# Nanobody variants against a sigma factor domain protein

The target is an RNA polymerase sigma factor 70 region 4 type 2 domain-containing protein from Bacteroidota.

Target: MRRSFLLPKKSSSFVIGERTFPSVKNMEKNLDSEIWQRFINGDEKAFSYIFDTCHLQLFEYGQRFTSDENLVLDSIQDLFFELARKREKLSPTDNILFYLLKSLRLKIFNNLRKVRNIDSDIQADQVDEFRLDYSTEVDSEEKELKLDRLAEAINQLPPRQKETIYLKFYKNLSNAEVAEVMQVNYQSVGNSIQKAIQKLKAILDSDSIILFFQTRIR

Starting nanobody, numbered sequentially: DVQLVESGGGLVQAGGSLRLSCAASGFTFSNYRMYWGRQAPGKGREWVSGILNFGIAIAYASSVKGRFTISRDNAKNTLYLQMNNLKPEDTALYYCARTKEGGSSTDDVYWGQGTQVTVSS

Folding the sequences together gives this model.
């Protein structure tokens, strides 16, 4: 556990656990690979399972790019329609949410480009806005003020840094997966995380940074 | 409160079979993926098998594939592990596990107390 202040815990304690437990991610990857294969082979229950388990997370992600809920919902609908229509030709995956986030991002950017009348293909890959919201219960005015300052500081980050933090820490993607969703190189992900943390450290105290990693980002 | 209670462990000769059970309570069992893990003496914990909410997909560690069968009965809130052709290296404390709500952290897993499986040569 070499990034203890980056791994939020539910307790109020800041003590780092020295024990190492294996990540369940490898077994989850095996399960995702199995259900994806069933979906490709025409299993309608597998398709329904994928939709039921992913659509809310896709909606939450899409809302980070735009307040136009209908654009987000239409993009998700188009995504699943395309999956069903092309299922036999789809590549294997062992991380279904990662695959869907990548696909949704592209669809949202295409739709935003049309609405915003953007002239360049390069601009289709750019993020104009990525807004992080906090949703947490606090029991004191002091904590509420700290969360307000944290939200203000985080939303001052460049959009790419905000999206990187969201995918890494809220969607629990690896650096390689984040790089692939955002279509940036692997080193850019690590650099964006480091720059975001340094900016937050320059603005906030240690307690507020710890609160950031304990707070659920939406 | 989430509770996971494993049973069915014991002493068995190599080549033998055991069936582990995990009784779940305190949550809607059918809403969660379920897992079996184990910890051999003097070794770290490892994942053994996983199963989706309704059993439509199943995965195994390579060391147990073909010998172990995971299943679940959502009506009885029970997870099972049928272990066949047991080997001495399968000797371990076996745990039933469920991920925490939201899936934000891979370290956020509820574990049962475990049931001991001992395979003699």
């Amino acid at each position: 556990m070499r990034r203890s202040f980056l791994l939020p815990k539910k307790s109020s304690s800041f003590v780092i656990g020295e024990r190492t437990f294996p990540s369940v991610k490898n077994m989850e990857k095996n399960l995702d690979s199995e259900i994806w294969q069933r979906f490709i082979n025409g299993d309608e229950k597998a398709f329904s399972y994928i939709f039921d388990t992913c659509h809310l997370q896709l909606f939450e992600y899409g809302q980070r790019f735009t307040s136009d809920e209908n654009l987000v919902l239409d993009s998700i609908q188009d995504l699943f329609f395309e999956l069903a229509r092309k299922r036999e030709k789809l590549s294997p995956t062992d991380n279904i949410l990662f695959y869907l986030l990548k696909s949704l991002r592209l669809k949202i950017f295409n739709n935003l480009r049309k609405v915003r009348n953007i002239d360049s293909d390069i601009q289709a890959d750019q993020v104009d806005e990525f807004r992080l919201d906090y949703s947490t219960e606090v029991d004191s005015e002091e904590k509420e003020l700290k969360l307000d300052r944290l939200a203000e500081a985080i939303n001052q980050l460049p959009p790419r840094q905000k999206e990187t933090i969201y995918l890494k820490f809220y969607k629990n993607l690896s650096n390689a997966e984040v790089a692939e969703v955002m279509q940036v190189n692997y080193q850019s992900v690590g650099n964006s995380i480091q720059k975001a943390i340094q900016k937050l450290k320059a603005i906030l105290d240690s307690d507020s940074i710890i609160l950031f990693f304990q707070t659920r980002i939406r | 409160d989430v509770q996971l209670v494993e049973s069915g462990g014991g002493l068995v000769q190599a080549g033998g079979s055991l069936r582990l059970s995990c009784a779940a309570s305190g949550f809607t069992f059918s809403n969660y993926r379920m897992y079996w893990g184990r910890q051999a003496p003097g070794k770290g914990r490892e994942w053994v098998s996983g199963i989706l909410n309704f059993g439509i997909a199943i995965a195994y560690a390579s060391s147990v594939k073909g010998r172990f069968t995971i299943s679940r009965d959502n009506a009885k809130n029970t997870l099972y592990l049928q272990m066949n052709n047991l080997k001495p290296e399968d000797t371990a404390l076996y745990y039933c596990a469920r991920t925490k709500e939201g899936g934000s952290s891979t370290d956020d897993v509820y574990w049962g107390q475990g049931t001991q499986v001992t395979v003699s040569s």

None of these binders has been made or assayed; all structures and outcomes are predictions.

## What does valine in place of Ser104 do?

Ser104, in the binder's CDR3 loop, grazes target Phe169 and Asn172. The replacement is predicted to be neutral, so the start remains the running best. The binder shifts and valine only brushes target Glu28 and Asn172, suggesting a peripheral position.

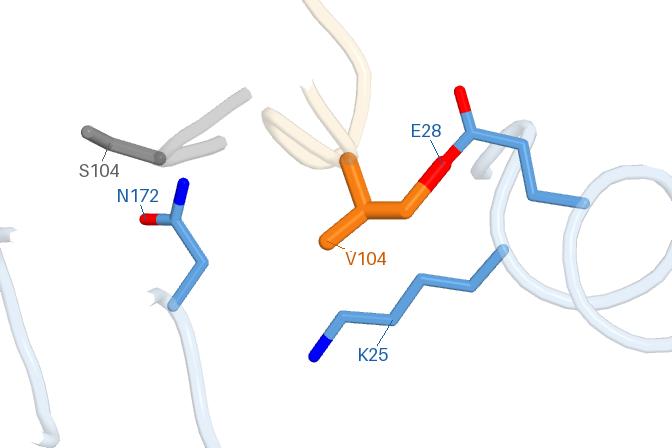
Valine (orange) in place of Ser104 (gray, overlaid on the new pose) appears with target Lys25, Glu28 and Asn172 (blue). Dashes in these pictures mark polar contacts in a single prediction; the text goes by what most predictions agree on, which may be fewer bonds.

## How does lysine in place of Arg33 fare?

In CDR1, Arg33 forms a salt bridge with target Asp32 and a hydrogen bond with Tyr49. Lysine is predicted to be beneficial and is kept. It loses both bonds and merely skims target Glu28, Leu31 and Tyr49, so the contacts leave the gain unexplained.

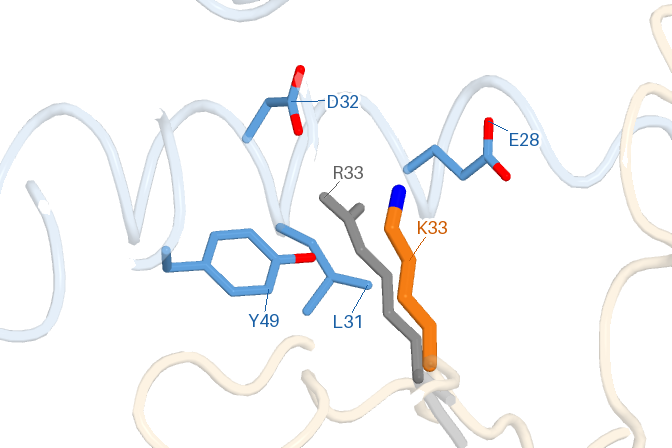
Lysine in place of Arg33 appears with target Glu28, Asp32 and Tyr49.

## What about aspartate, threonine and arginine in place of Leu52, Ile58 and Gly102?

In CDR2, Leu52 rests against target Leu31, Ile35 and Tyr49, while Ile58 grazes target Leu31 and Glu34. CDR3's Gly102 has no stable partner. The trio is predicted to be beneficial and carries forward.

Aspartate still meets target Ile35 and Tyr49, and the other two add no contacts. As the binder shifts, its Lys33 pairs with target Asp32 and its Phe54 meets target Tyr49, though its Tyr35 and Ile56 lose some packing. This reseating may explain the gain, but no single replacement can take credit.

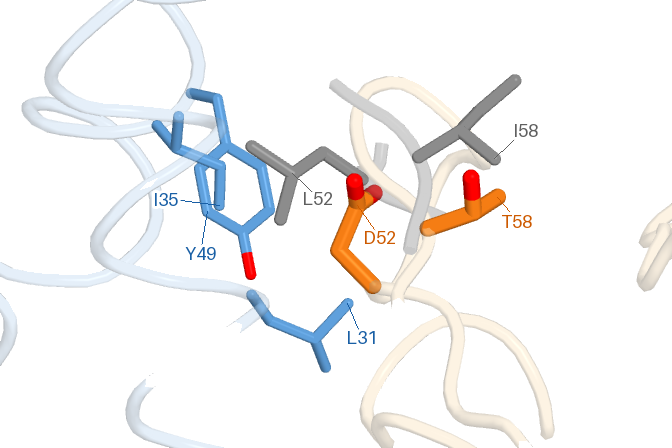
Aspartate and threonine in place of Leu52 and Ile58 appear with target Leu31, Ile35 and Tyr49.

## Does lysine in place of Arg102 matter?

The binder's Arg102 has no lasting target contact here. Lysine is predicted to be neutral, so arginine stays. The new side chain is equally unengaged and equally charged, probably leaving little to change.

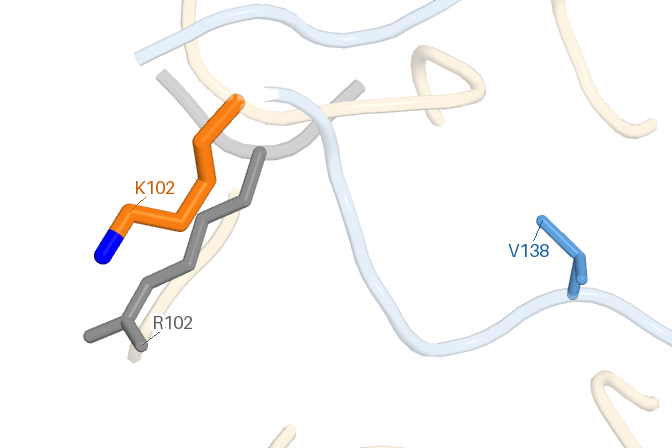
Lysine in place of Arg102 is shown with target Val138.

## What follows from valine in place of Ala57?

CDR2's Ala57 lies against Glu34 and Ile35 on a target helix. Valine is predicted to be strongly deleterious and is dropped. No reliable binding pose emerges, perhaps because a branched side chain cannot fit where a methyl does.

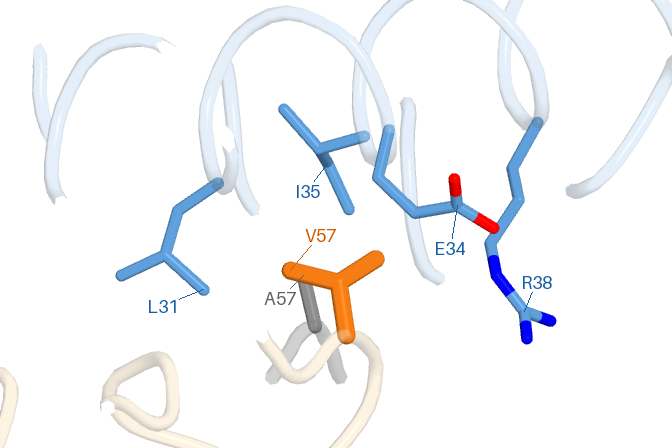
Valine in place of Ala57 is drawn with target Glu34 and Ile35.

## What does proline in place of Tyr35 do?

Tyr35 in CDR1 leans on target Met27 and Glu28, hydrogen bonding to the latter. Predicted to be strongly deleterious, proline is discarded. The complex becomes uncertain, plausibly from losing the ring's packing and distorting the backbone.

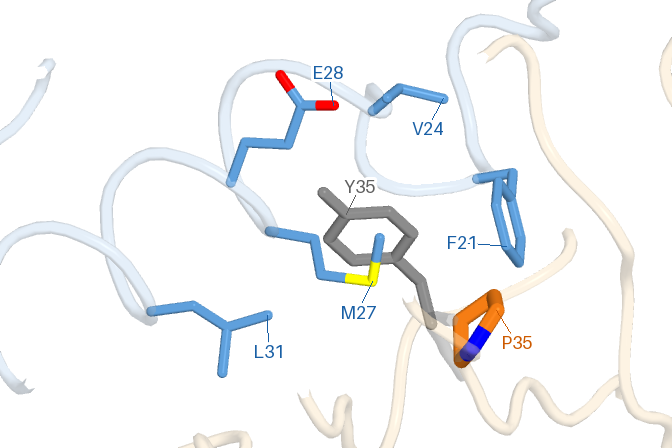
Proline in place of Tyr35 appears with target Met27 and Glu28.

## How about tyrosine in place of Asp52?

The binder's Asp52 sits against target Ile35 and Tyr49. The effect is predicted to be strongly deleterious, and aspartate stays. The variant cannot be placed with confidence; a ring may be too bulky here.

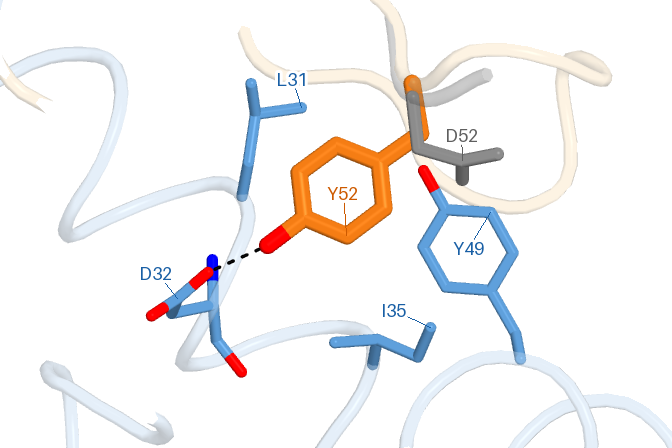
Tyrosine in place of binder Asp52 appears with target Ile35 and Tyr49.

## Does glutamate in place of Asp107 matter?

CDR3's Asp107 touches and hydrogen bonds to target Ser23. This round is predicted to be neutral, leaving the running best unchanged. The binder moves and glutamate finds no steady partner, suggesting that the bond is dispensable.

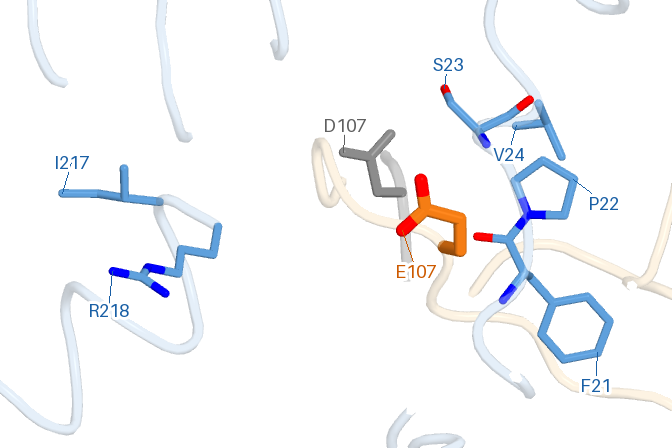
Glutamate in place of Asp107 is shown with target Pro22, Ser23 and Val24.

## What about asparagine, serine and isoleucine in place of Lys33, Thr58 and Thr106?

Binder Lys33 forms a salt bridge with target Asp32. Thr58 skims target Leu31 and Glu34, and CDR3's Thr106 skims target Val24. Together the replacements are predicted to be neutral and are not kept.

In a shifted pose, asparagine loses the bridge, serine gains a backbone hydrogen bond with target Glu34, and isoleucine brushes target Arg216. Gains and losses may cancel.

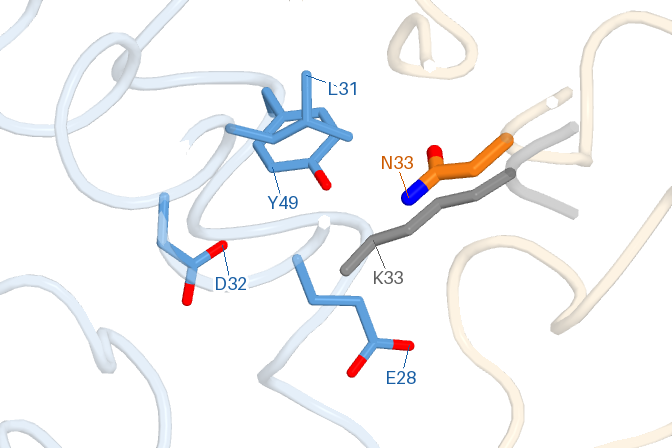
Asparagine in place of Lys33 appears with target Leu31, Asp32 and Tyr49.

## Does tyrosine in place of Phe54 matter?

CDR2's Phe54 rests on target Tyr49. Tyrosine is predicted to be beneficial and joins the running best. It keeps that contact while touching and hydrogen bonding to the target's Asp52, so the added hydroxyl probably supplies the gain.

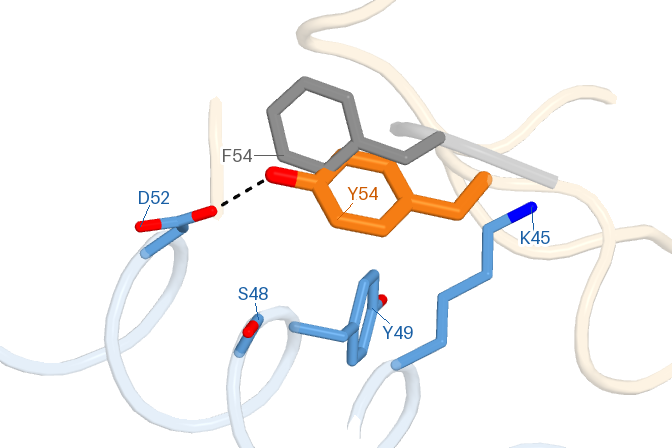
Tyrosine in place of Phe54 is drawn with target Tyr49 and Asp52.

## How do glutamate, tryptophan and phenylalanine in place of Gly50, Ile56 and Tyr110 fare?

In CDR2, Gly50 grazes target Met27 and Leu31, and Ile56 nestles against target Arg38, Lys45 and Tyr49. CDR3's Tyr110 has no stable partner. The set is predicted to be strongly deleterious and is dropped. No dependable pose results; crowding at 50 or 56 is plausible, but the effects cannot be separated.

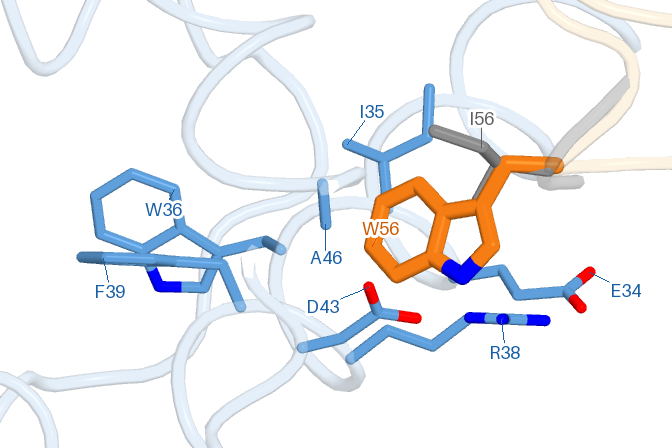
Tryptophan in place of Ile56, overlaid on the earlier pose, appears with target Ile35, Arg38 and Ala46.

## What about threonine, proline and glycine in place of Asp52, Ala57 and Ser104?

Binder Asp52 contacts target Ile35 and Tyr49; Ala57 meets target Leu31, Glu34 and Ile35; Ser104 brushes target Glu28. This combination is predicted to be strongly deleterious, so the running best stands. The binder's placement becomes uncertain. Proline may distort CDR2, though this round does not isolate it.

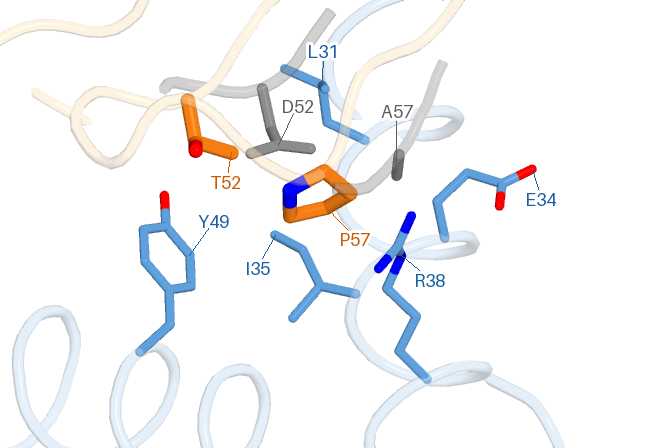
Threonine and proline in place of binder Asp52 and Ala57 appear with target Glu34, Ile35 and Tyr49.

## What does arginine in place of Tyr35 do?

Binder Tyr35 now lies on target Met27 and hydrogen bonds to Glu28. Arginine is predicted to be strongly deleterious and is set aside. As with proline, no convincing pose appears, suggesting that the site needs the ring more than a charge complementary to target Glu28.

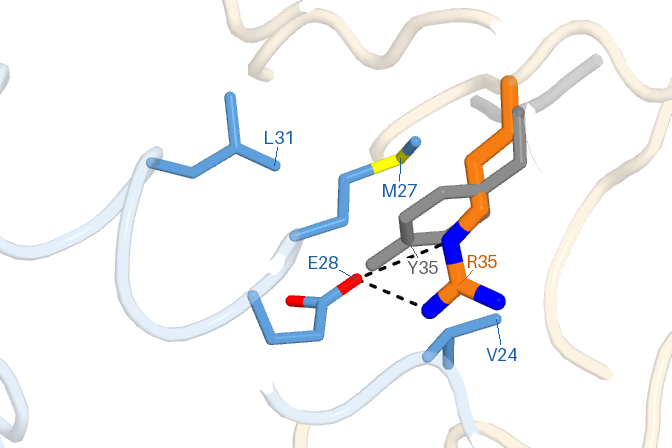
Arginine in place of Tyr35 is shown with target Met27 and Glu28.

## How do tyrosine, asparagine and methionine in place of Lys33, Lys100 and Asp107 fare?

Binder Lys33 now only skims target Glu28, Leu31, Asp32 and Tyr49. In CDR3, Lys100 forms a salt bridge with target Glu18, and Asp107 hydrogen bonds to target Ser23. Predicted to be strongly deleterious, the trio is discarded.

The binder shifts, and tyrosine gains packing plus hydrogen bonds to target Asp32 and Tyr49. However, both CDR3 links vanish, as does the bond from binder Tyr35 to target Glu28. Those losses may outweigh the new contacts.

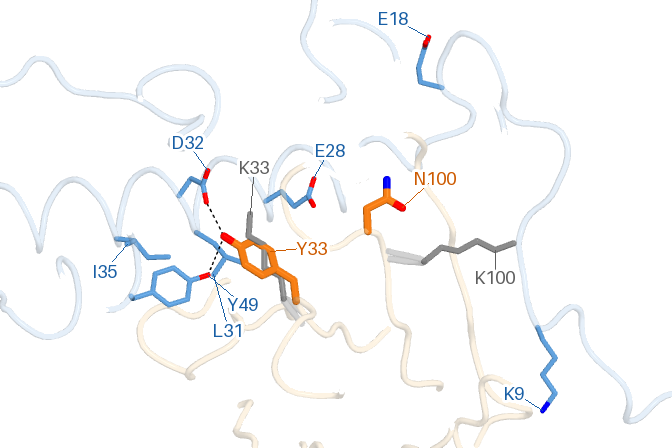
Tyrosine and asparagine in place of Lys33 and Lys100 appear with target Glu18, Asp32 and Tyr49.

## What follows from isoleucine in place of Arg102?

Binder Arg102 lightly touches target Leu56. The change is predicted to be neutral, and arginine remains. The pose moves and isoleucine finds no stable partner, so this position seems to contribute little at this stage.

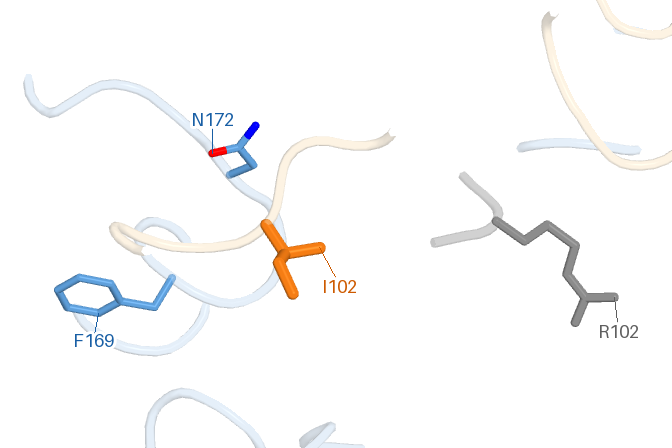
Isoleucine in place of Arg102 appears with target Phe169 and Asn172, the old binder overlaid on the new pose.

## How about tyrosine in place of Ser104?

Binder Ser104 grazes target Glu28. Tyrosine is predicted to be neutral and is not adopted. After a shift it only brushes target Glu28 and Gln57, probably too slight a contact to matter.

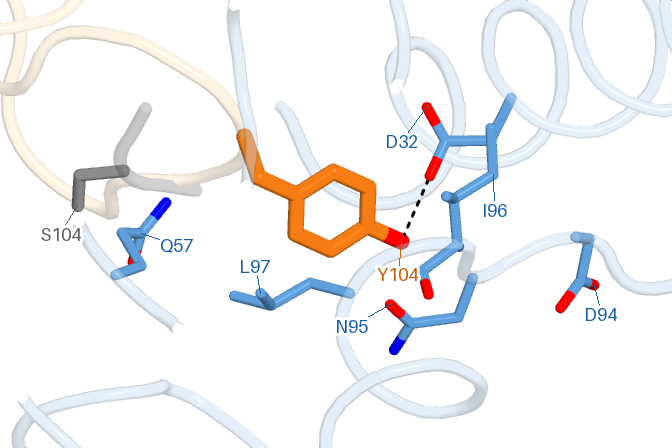
Tyrosine in place of Ser104 is drawn with target Asp32 and Gln57.

## What does histidine in place of Gly103 do?

CDR3's Gly103 makes no lasting target contact. With histidine predicted to be neutral, glycine stays. The ring just reaches target Asn172, apparently adding little.

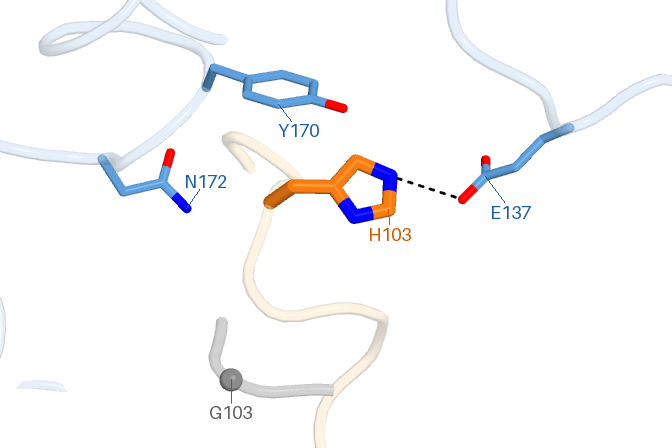
Histidine in place of Gly103 appears with target Tyr170 and Asn172.

## How does serine in place of Asn53 fare?

CDR2's Asn53 rests on target Tyr49 and hydrogen bonds to it. Serine is predicted to be beneficial and is kept.

It only skims target Tyr49 and Thr53, but the binder resettles. Its Lys33 pairs with target Glu28, its Tyr54 gains a backbone hydrogen bond with target Lys45, and its Ile56 meets target Ala46. The smaller residue may permit a better overall fit, despite hydrogen bonds lost by binder Tyr35 and Ser105.

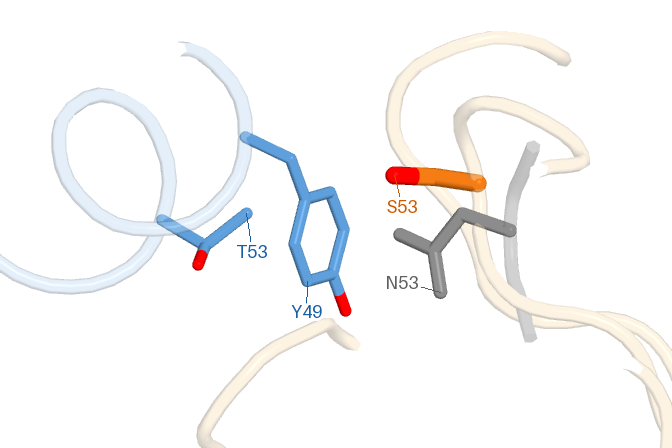
Serine in place of Asn53 is shown with target Tyr49 and Thr53.

## What the predictions favor

The overall best design carries Lys33, Asp52, Ser53, Tyr54, Thr58 and Arg102. Together these replacements are predicted to be strongly beneficial relative to the start, with a confidently modelled interface.

Final nanobody: DVQLVESGGGLVQAGGSLRLSCAASGFTFSNYKMYWGRQAPGKGREWVSGIDSYGIATAYASSVKGRFTISRDNAKNTLYLQMNNLKPEDTALYYCARTKERGSSTDDVYWGQGTQVTVSS

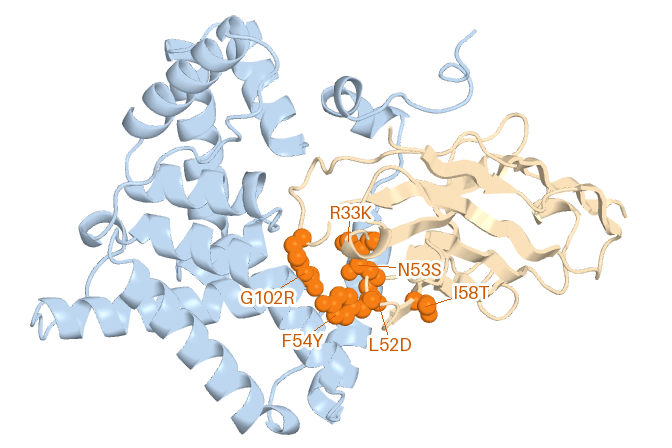
The final complex shows the target in pale blue, the binder in pale orange and the replaced side chains as orange spheres.

The predictions favor a CDR2 fitted closely against target Leu31, Glu34, Ile35 and Tyr49. That means compact residues at binder positions 52, 53 and 57, with isoleucine packing at 56 and a tyrosine at 54 that bonds to the target's Asp52. Nearby, the binder's aromatic Tyr35 and framework Trp47 cover target Val24 and Met27, and framework Trp111 meets target Phe21.

Positive side chains complement the target's acidic helix: binder Lys33 pairs with target Glu28, and binder Arg102 with target Asp32. Arg102 looks replaceable in earlier poses, however, so its contribution is uncertain.

The predictions argue against proline or arginine at binder position 35, tyrosine at 52 and valine at 57. Replacements at the loosely engaged 103 and 104 are tolerated but bring no predicted gain.